The target is a CRASP family complement regulator-acquiring lipoprotein from Borreliella burgdorferi.

Target sequence: MSQKDNLDKPDLSDLETLKNSFEAILSAKEKVASGVMQLVRDYKNLKTDINKLKSYLNDLYNESEEQATKAENLEEFIVSKYKL

Starting binder: SREEMRRDRREFQRILNKENYTNDDLAENLYLTVKTFMTKEMTVEMAFAIIEAEAEGKSYEETREIILKMIKDTDKELKRIRKLLYKILNN

Folding the sequences together gives this model.
Amino acid sequence: MSQKDNLDKPDLSDLETLKNSFEAILSAKEKVASGVMQLVRDYKNLKTDINKLKSYLNDLYNESEEQATKAENLEEFIVSKYKL
Amino acid sequence: SREEMRRDRREFQRILNKENYTNDDLAENLYLTVKTFMTKEMTVEMAFAIIEAEAEGKSYEETREIILKMIKDTDKELKRIRKLLYKILNN
């Protein structure tokens, strides 16, 4: 099952929508992972102002949360269907 | 889940706003960031696994076991990442 508004039966359009969502998530994965690694390196090397680090970290978290929100309806569907 | 995401966001902000921000606080903030994203990634990977299992004619029970393994593997990976973040940031 894919989208909230029409979850009775998936069709090819629903599957294409799911595929596109996954491709977008894979692209964002590299951004989040790179951001985490950049923060670790900058912190370890004493190269950053703590306030700038916190600001960048907050932005990175917000991006991760935004992406996670896109999957909430799908998560609820899978959890319900498979009684997880 | 929506409730877990809200709880994690509150904890992230609580730690981020601490006056005496420690290496452990940074490690936990980074962990919560990774956890939030990896939960989304796992959900999408589960959807693909379900589609593939259905195409292969697997039963409901076989598909459910695949999903349960993915959840277990993700939890295990998140635990390893958390330990690594704490280790790196305290050295």

All structures and outcomes here are computed predictions, not laboratory measurements.

## Variant 1

The binder takes p.Lys40Arg, p.Ile51Val and p.Glu54Asp, all in helix 2. The old residues respectively lie along the target's Gln67 and its neighbors, touch its Leu15 and form a salt bridge with its Lys81.

With these swaps in place, predicted binding is far worse than for the baseline, the best design so far. No reliable complex emerges, so the cause is unclear despite the conservative chemistry.

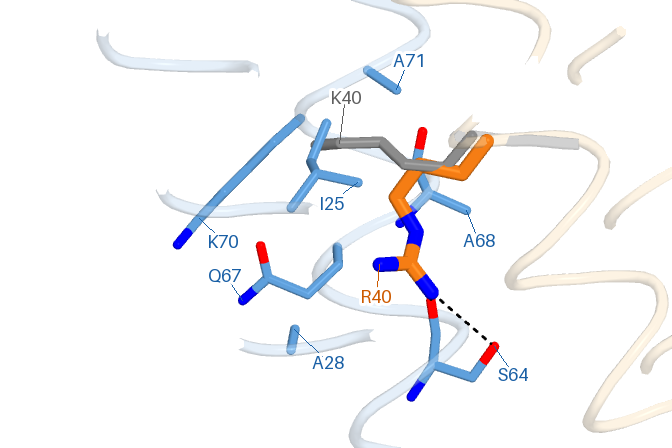
p.Lys40Arg near the target's Gln67 and Ala71, with the old side chain gray, the new one orange and target residues blue. In every panel, a dashed line is a polar contact in that particular model; some don't hold up in repeat predictions, and the text doesn't count them.

## Variant 2

This variant combines p.Arg2Ala, p.Thr22Ile and p.Phe48Leu. Arg2 forms a salt bridge with the target's Glu76, Thr22 grazes its Tyr43, and Phe48 rests against its Phe22.

The predicted effect is strongly unfavorable. Again the binder cannot be placed reliably; losing a charge pair and an aromatic contact may both matter.

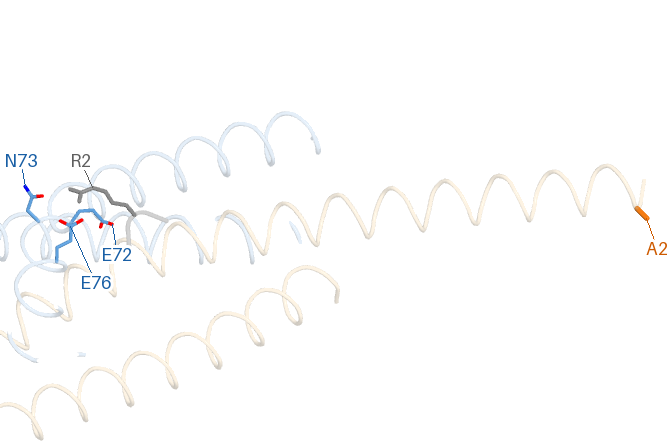
p.Arg2Ala, overlaid on the baseline pose, beside the target's Glu72, Asn73 and Glu76.

## Variant 3

The swaps are p.Ser1Tyr, p.Glu45Val and p.Asn91Lys. The binder's terminal residues make backbone hydrogen bonds with the target's Glu75 and Lys44, while Glu45 brushes its Phe22.

Given these swaps, the variant is expected to fall short of the baseline. Tyr1 trades its hydrogen bond for simple contact, Val45 meets the target's Phe22, and Lys91 keeps its bond. The binder's Arg2 also loses a hydrogen bond, so weaker anchoring at the N-terminus may contribute.

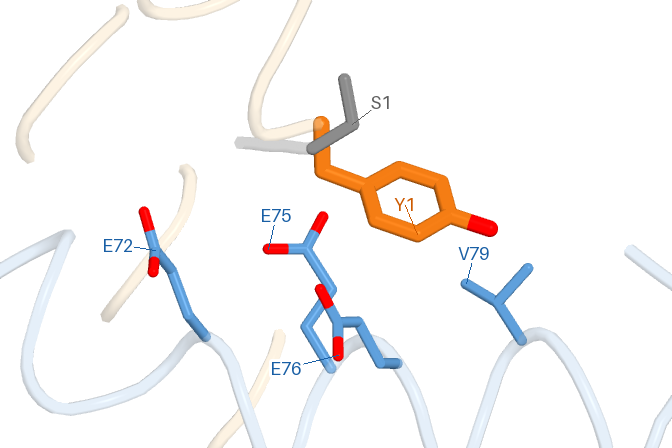
p.Ser1Tyr beside the target's Glu72, Glu75 and Glu76.

## Variant 4

Next come p.Met5Arg, p.Phe37Ala and p.Thr63Ile. Met5 lies against the target's Glu65, Ala68 and Glu72, Phe37 spans a patch including its Ile25, Val32 and Ser64, and Thr63 touches its Tyr82.

The way I read the prediction, this is a gain for binding, and all three swaps enter the baseline. Arg5 forms salt bridges with both target glutamates, Ala37 retains only the target's Val32, and Ile63 offers its Tyr82 a greasier partner. Charge matching plausibly helps, and less bulk may let helix 2 settle differently, but no swap is tested alone.

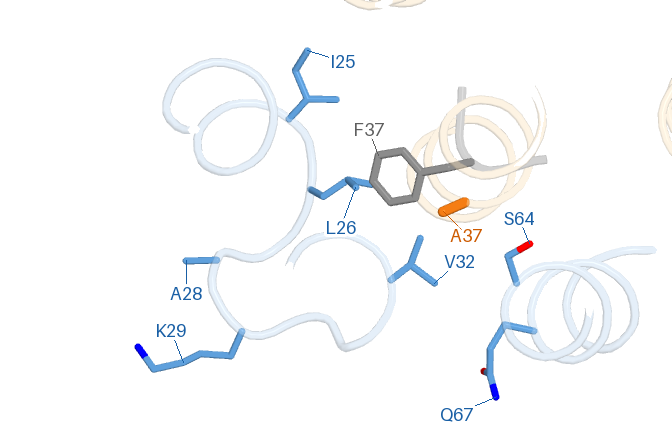
p.Phe37Ala among the target's Ile25, Lys29, Val32 and Ser64.

## Variant 5

This variant carries p.Phe12Leu, p.Thr39Asn and p.Lys87Phe. Phe12 covers the target's Leu57, Asn58 and Tyr61, Thr39 skims its Glu75, and Lys87 pairs with its Asp14.

Together the swaps sharply decrease predicted affinity. Leu12 reaches only the target's Tyr61, while Asn39 and Phe87 make no lasting contact. Reduced hydrophobic coverage and the missing salt bridge are likely costs.

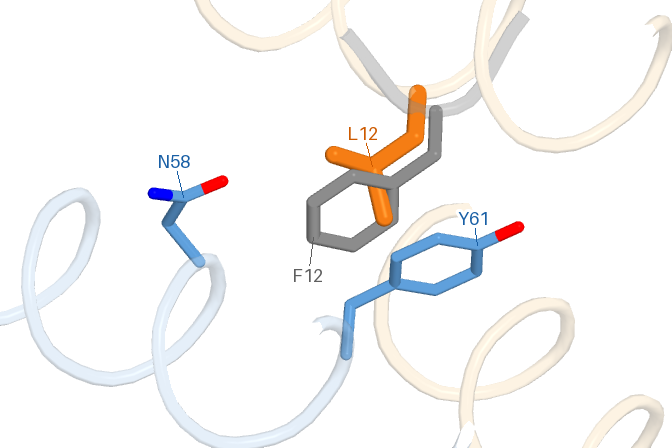
p.Phe12Leu near the target's Asn58 and Tyr61, with the old binder overlaid on the new pose.

## Variant 6

The swaps are p.Gln13Ser, p.Leu26Val and p.Glu52Lys. Gln13 hydrogen-bonds to the target's Asn58, Leu26 touches its Leu39, Tyr43 and Leu53, and Glu52 has no stable partner there.

With these in place, the target is predicted to be engaged far better, and this variant becomes the baseline. Ser13 and Lys52 stay clear of the target. Val26 contacts its Tyr43 and Leu57, and the binder's Tyr21 now reaches that leucine too. The smaller valine may allow a closer fit, though these modest changes hardly explain so large a gain.

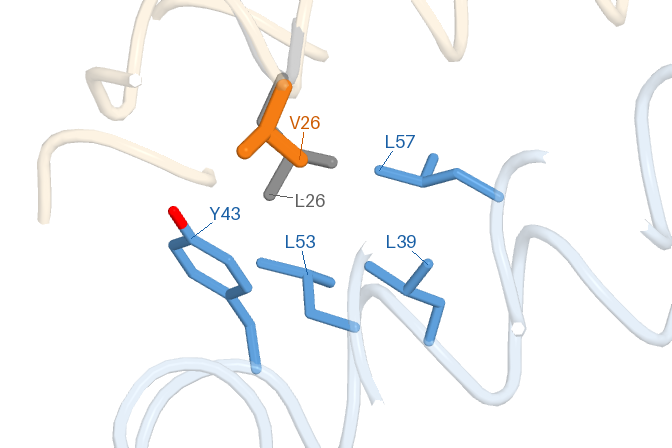
p.Leu26Val among the target's Leu39, Tyr43, Leu53 and Leu57.

## Variant 7

Here p.Ala47Asp and p.Leu89Ile join a returning p.Glu54Asp. Ala47 lightly contacts the target's Leu74 and Ile78, Glu54 pairs with its Lys81, and Leu89 rests on its Val40 and Tyr43.

The computed effect is highly unfavorable. Asp47 brings negative charge close to the target's Glu75, Asp54 meets its Tyr82 but loses the salt bridge, and Ile89 lets go of its Val40. Repulsion and shortened reach are plausible causes.

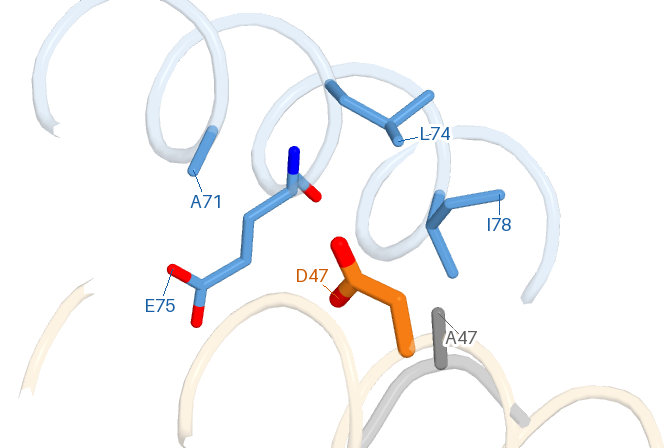
p.Ala47Asp near the target's Glu75 and Ile78, with the old binder overlaid on the new pose.

## Variant 8

This variant combines p.Thr33Phe, p.Ile63Glu and p.Ile81Leu. Thr33 touches the target's Leu60 and Tyr61, Ile63 its Tyr82, and Ile81 its Leu18, Ser21, Phe22 and Ile25.

Given these swaps, binding is expected to fall far below the baseline. Phe33 extends to the target's Val32, Val36 and Ser64, and Glu63 hydrogen-bonds to its Tyr82, but Leu81 disengages. Losing that largely hydrophobic patch may outweigh the additions, or the new ring may crowd the interface.

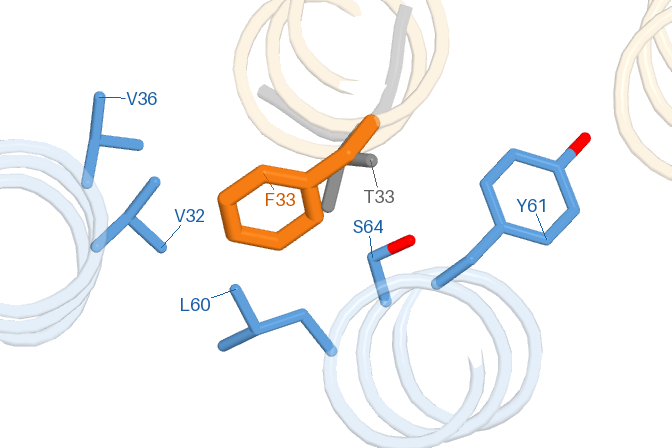
p.Thr33Phe among the target's Val32, Val36, Leu60 and Tyr61.

## Variant 9

The swaps are p.Ala37Ser, p.Met38Arg and p.Leu84Val. Ala37 sits against the target's Val32 and Ser64, Met38 against its Ile25, and Leu84 against its Thr17 and Leu18.

As I read the prediction, little changes for binding, and the baseline stands. Ser37 hydrogen-bonds to the target's Glu30 and Arg38 to its Ile25 backbone, while Val84 keeps only its Leu18. The new bonds may just repay the cost of displacing water from polar groups.

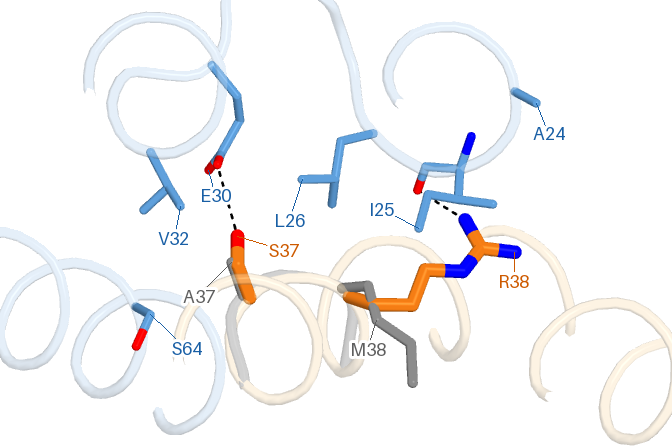
p.Ala37Ser and p.Met38Arg near the target's Ile25, Glu30 and Val32.

## Variant 10

Next are p.Tyr21Leu, p.Ala37Glu and p.Lys40Gln. Tyr21 lies on the target's Ile50, Lys54 and Leu57, Ala37 on its Val32 and Ser64, and Lys40 on its Gln67 and Ala71.

The swaps leave predicted affinity about level, so none is kept. Leu21 gives up the target's Leu57, Glu37 hydrogen-bonds to its Lys29 backbone, and Gln40 touches its Gln67 and Ala68. Binder position 40 apparently needs no charge in this setting.

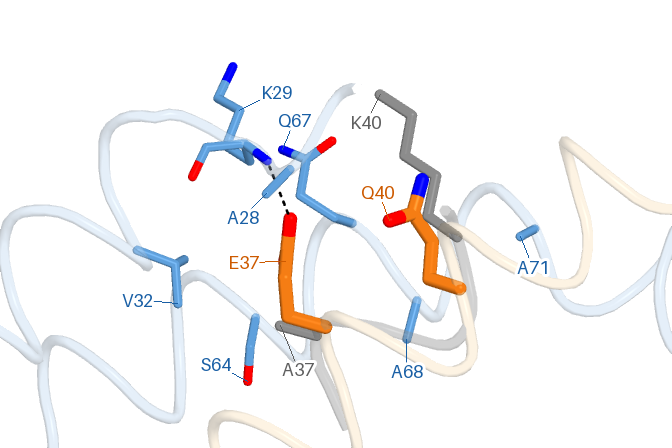
p.Lys40Gln and p.Ala37Glu near the target's Lys29, Val32, Gln67 and Ala68.

## Variant 11

This variant carries p.Arg5Ser, p.Ile67Trp and p.Leu89Trp. Arg5 now pairs with the target's Glu72 and Glu75, Ile67 touches its Tyr82 and Leu84, and Leu89 its Val40 and Tyr43.

With these in place, modelled binding is far worse than the baseline's. Ser5 forfeits the salt bridges. Trp67 leaves the target's Tyr82 for its Ile78 and Val79, and Trp89 adds its Leu39. Several helix 2 contacts vanish, suggesting that the bulky rings displace the binder.

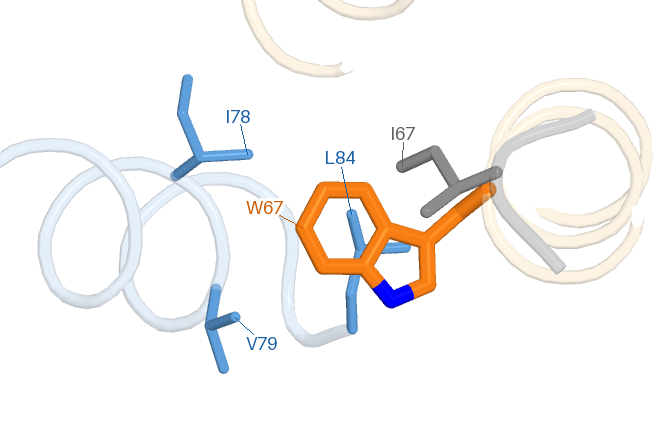
p.Ile67Trp by the target's Ile78, Val79 and Leu84, with the old binder overlaid on the new pose.

## Variant 12

The swaps are p.Tyr21Phe, p.Asn23Asp and p.Glu41Thr. Tyr21 covers the target's Ile50, Lys54 and Leu57, Asn23 hydrogen-bonds to its Tyr43, and Glu41 touches its Ile25 and Leu26, near the like-charged Glu30.

The predicted effect is roughly neutral, and the baseline remains. Phe21 preserves the ring's contacts, Asp23 adds a salt bridge with the target's Lys47, and Thr41 shifts to its Lys29. Contacts lost by the binder's Lys40 and Thr43 may offset the better charge matching.

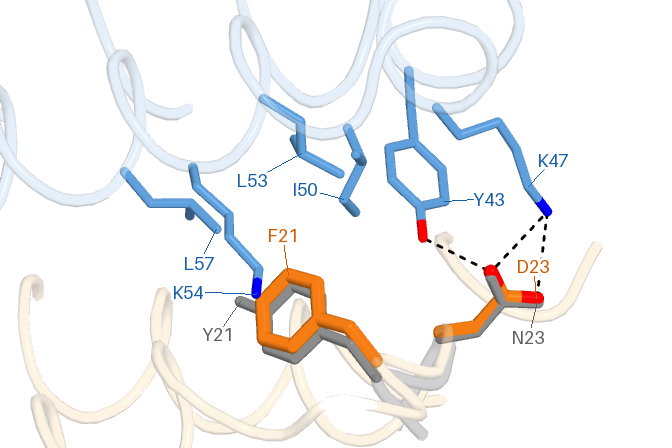
p.Tyr21Phe and p.Asn23Asp near the target's Tyr43, Lys47 and Ile50, with the old binder overlaid on the new pose.

## Variant 13

This variant combines p.Arg5Met, p.Lys40Ala and p.Glu41Asp. Arg5 pairs with the target's Glu72 and Glu75, Lys40 lies along its Gln67 and Ala71, and Glu41 along its Ile25 and Leu26.

Given these swaps, the variant is expected to bind less well than the baseline. Met5 and Ala40 touch only the target's Ala68. Asp41 pairs with its Lys29, which seemingly cannot replace the arginine's salt bridges and the lost side-chain contact.

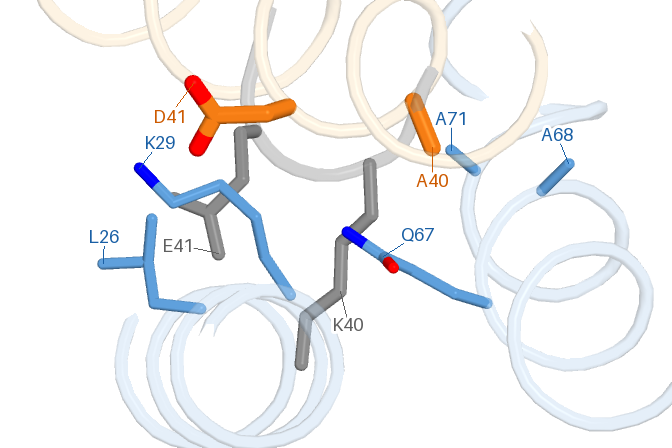
p.Lys40Ala and p.Glu41Asp near the target's Lys29 and Ala68, with the old binder overlaid on the new pose.

## Variant 14

Here the swaps are p.Lys18Gln, p.Thr39Met and p.Leu89Lys. Lys18 grazes the target's Lys54, Thr39 touches its Ala68, and Leu89 its Val40 and Tyr43.

I read the prediction as a loss for binding. Gln18 gains a backbone hydrogen bond with the target's Lys54, but Met39 disengages and Lys89 only skims its Tyr43. A charged side chain probably suits this hydrophobic spot poorly.

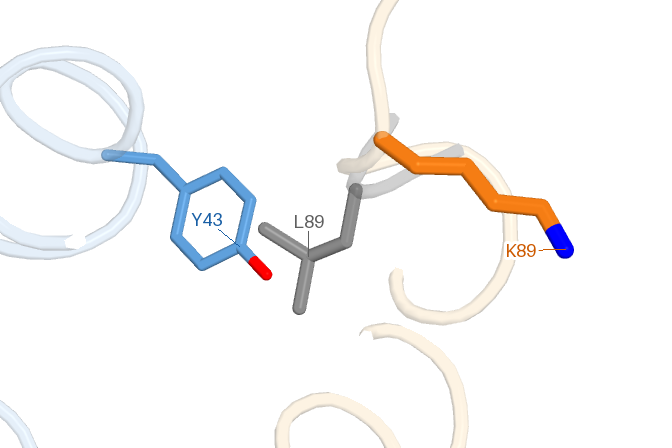
p.Leu89Lys beside the target's Tyr43, with the old binder overlaid on the new pose.

## Variant 15

This variant carries p.Phe12Val, p.Leu30Tyr and p.Thr36Trp. Phe12 covers the target's Leu57, Asn58 and Tyr61, Leu30 nestles among its Val36, Leu39 and Leu57, and Thr36 hydrogen-bonds to its Tyr61.

These swaps greatly decrease predicted affinity, and no trustworthy complex forms. Shrinking one central side chain while enlarging two others may spoil the fit.

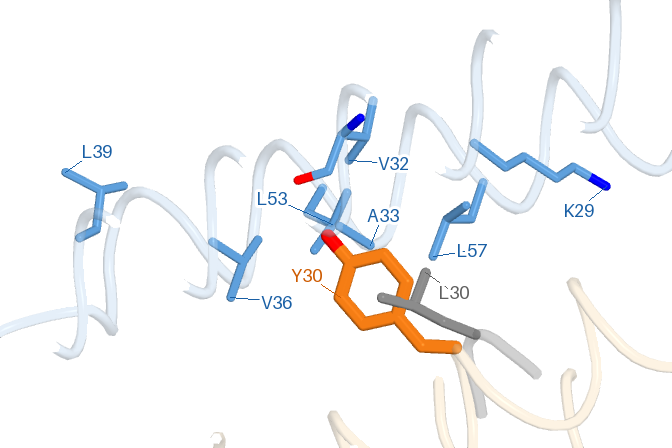
p.Leu30Tyr near the target's Val36, Leu39 and Leu57.

## Variant 16

The swaps are p.Arg9Trp, p.Glu41Asp and p.Leu78Met. Arg9 bonds to the target's Tyr61, Asn62 and Glu65, while Glu41 and Leu78 both touch its Ile25.

With these in place, predicted binding is far worse than the baseline's. Trp9 keeps the target's Tyr61 but loses the Asn62 hydrogen bond and Glu65 salt bridge, a likely cost. Asp41 bonds to the target's Ser27 backbone yet stays near its Glu30, and Met78 only brushes its Ile25.

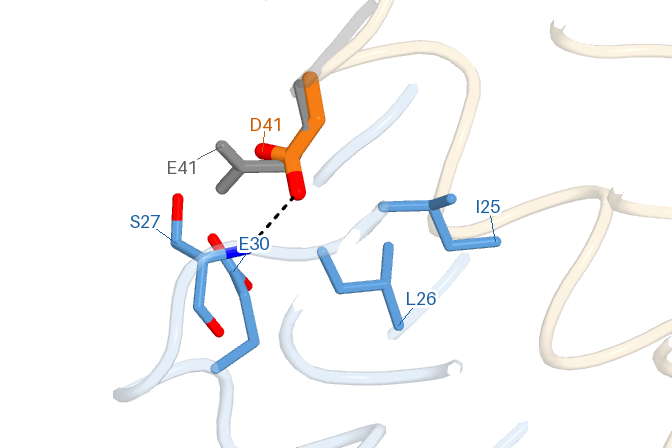
p.Glu41Asp near the target's Leu26, Ser27 and Glu30.

## What the target favors

The best design is variant 6, predicted to bind far better than the start. It carries p.Met5Arg, p.Gln13Ser, p.Leu26Val, p.Phe37Ala, p.Glu52Lys and p.Thr63Ile.

Final binder: SREERRRDRREFSRILNKENYTNDDVAENLYLTVKTAMTKEMTVEMAFAIIKAEAEGKSYEEIREIILKMIKDTDKELKRIRKLLYKILNN

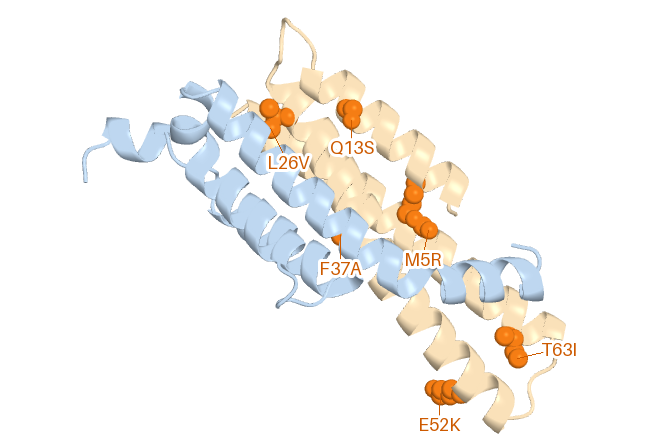
The final complex, with the target pale blue, the binder pale orange and side chains that differ from the start as orange spheres.

Because swaps come in groups, lessons about single positions are inferences. The predictions favor arginines at binder positions 2, 5 and 9, facing the target's acidic stretch from Glu65 to Glu76. They also favor the binder's Glu54 opposite the target's Lys81 and its Lys87 opposite the target's Asp14.

Elsewhere they favor well-fitted hydrophobic side chains: the binder's Phe12, Val26 and Leu30 around the target's Leu57, Ile63 and Ile67 against the target's Tyr82, Ile81 by the target's Leu18 and Phe22, and Leu89 on the target's Val40 and Tyr43. Binder position 21 tolerates tyrosine, phenylalanine or leucine, and position 37 alanine, serine or glutamate.

They disfavor shrinking the binder's Phe12 or Glu54, placing an acid at position 47 near the target's Glu75, and introducing large rings at positions 30, 33, 36, 67 or 89. Extra contacts alone do not ensure better predicted binding.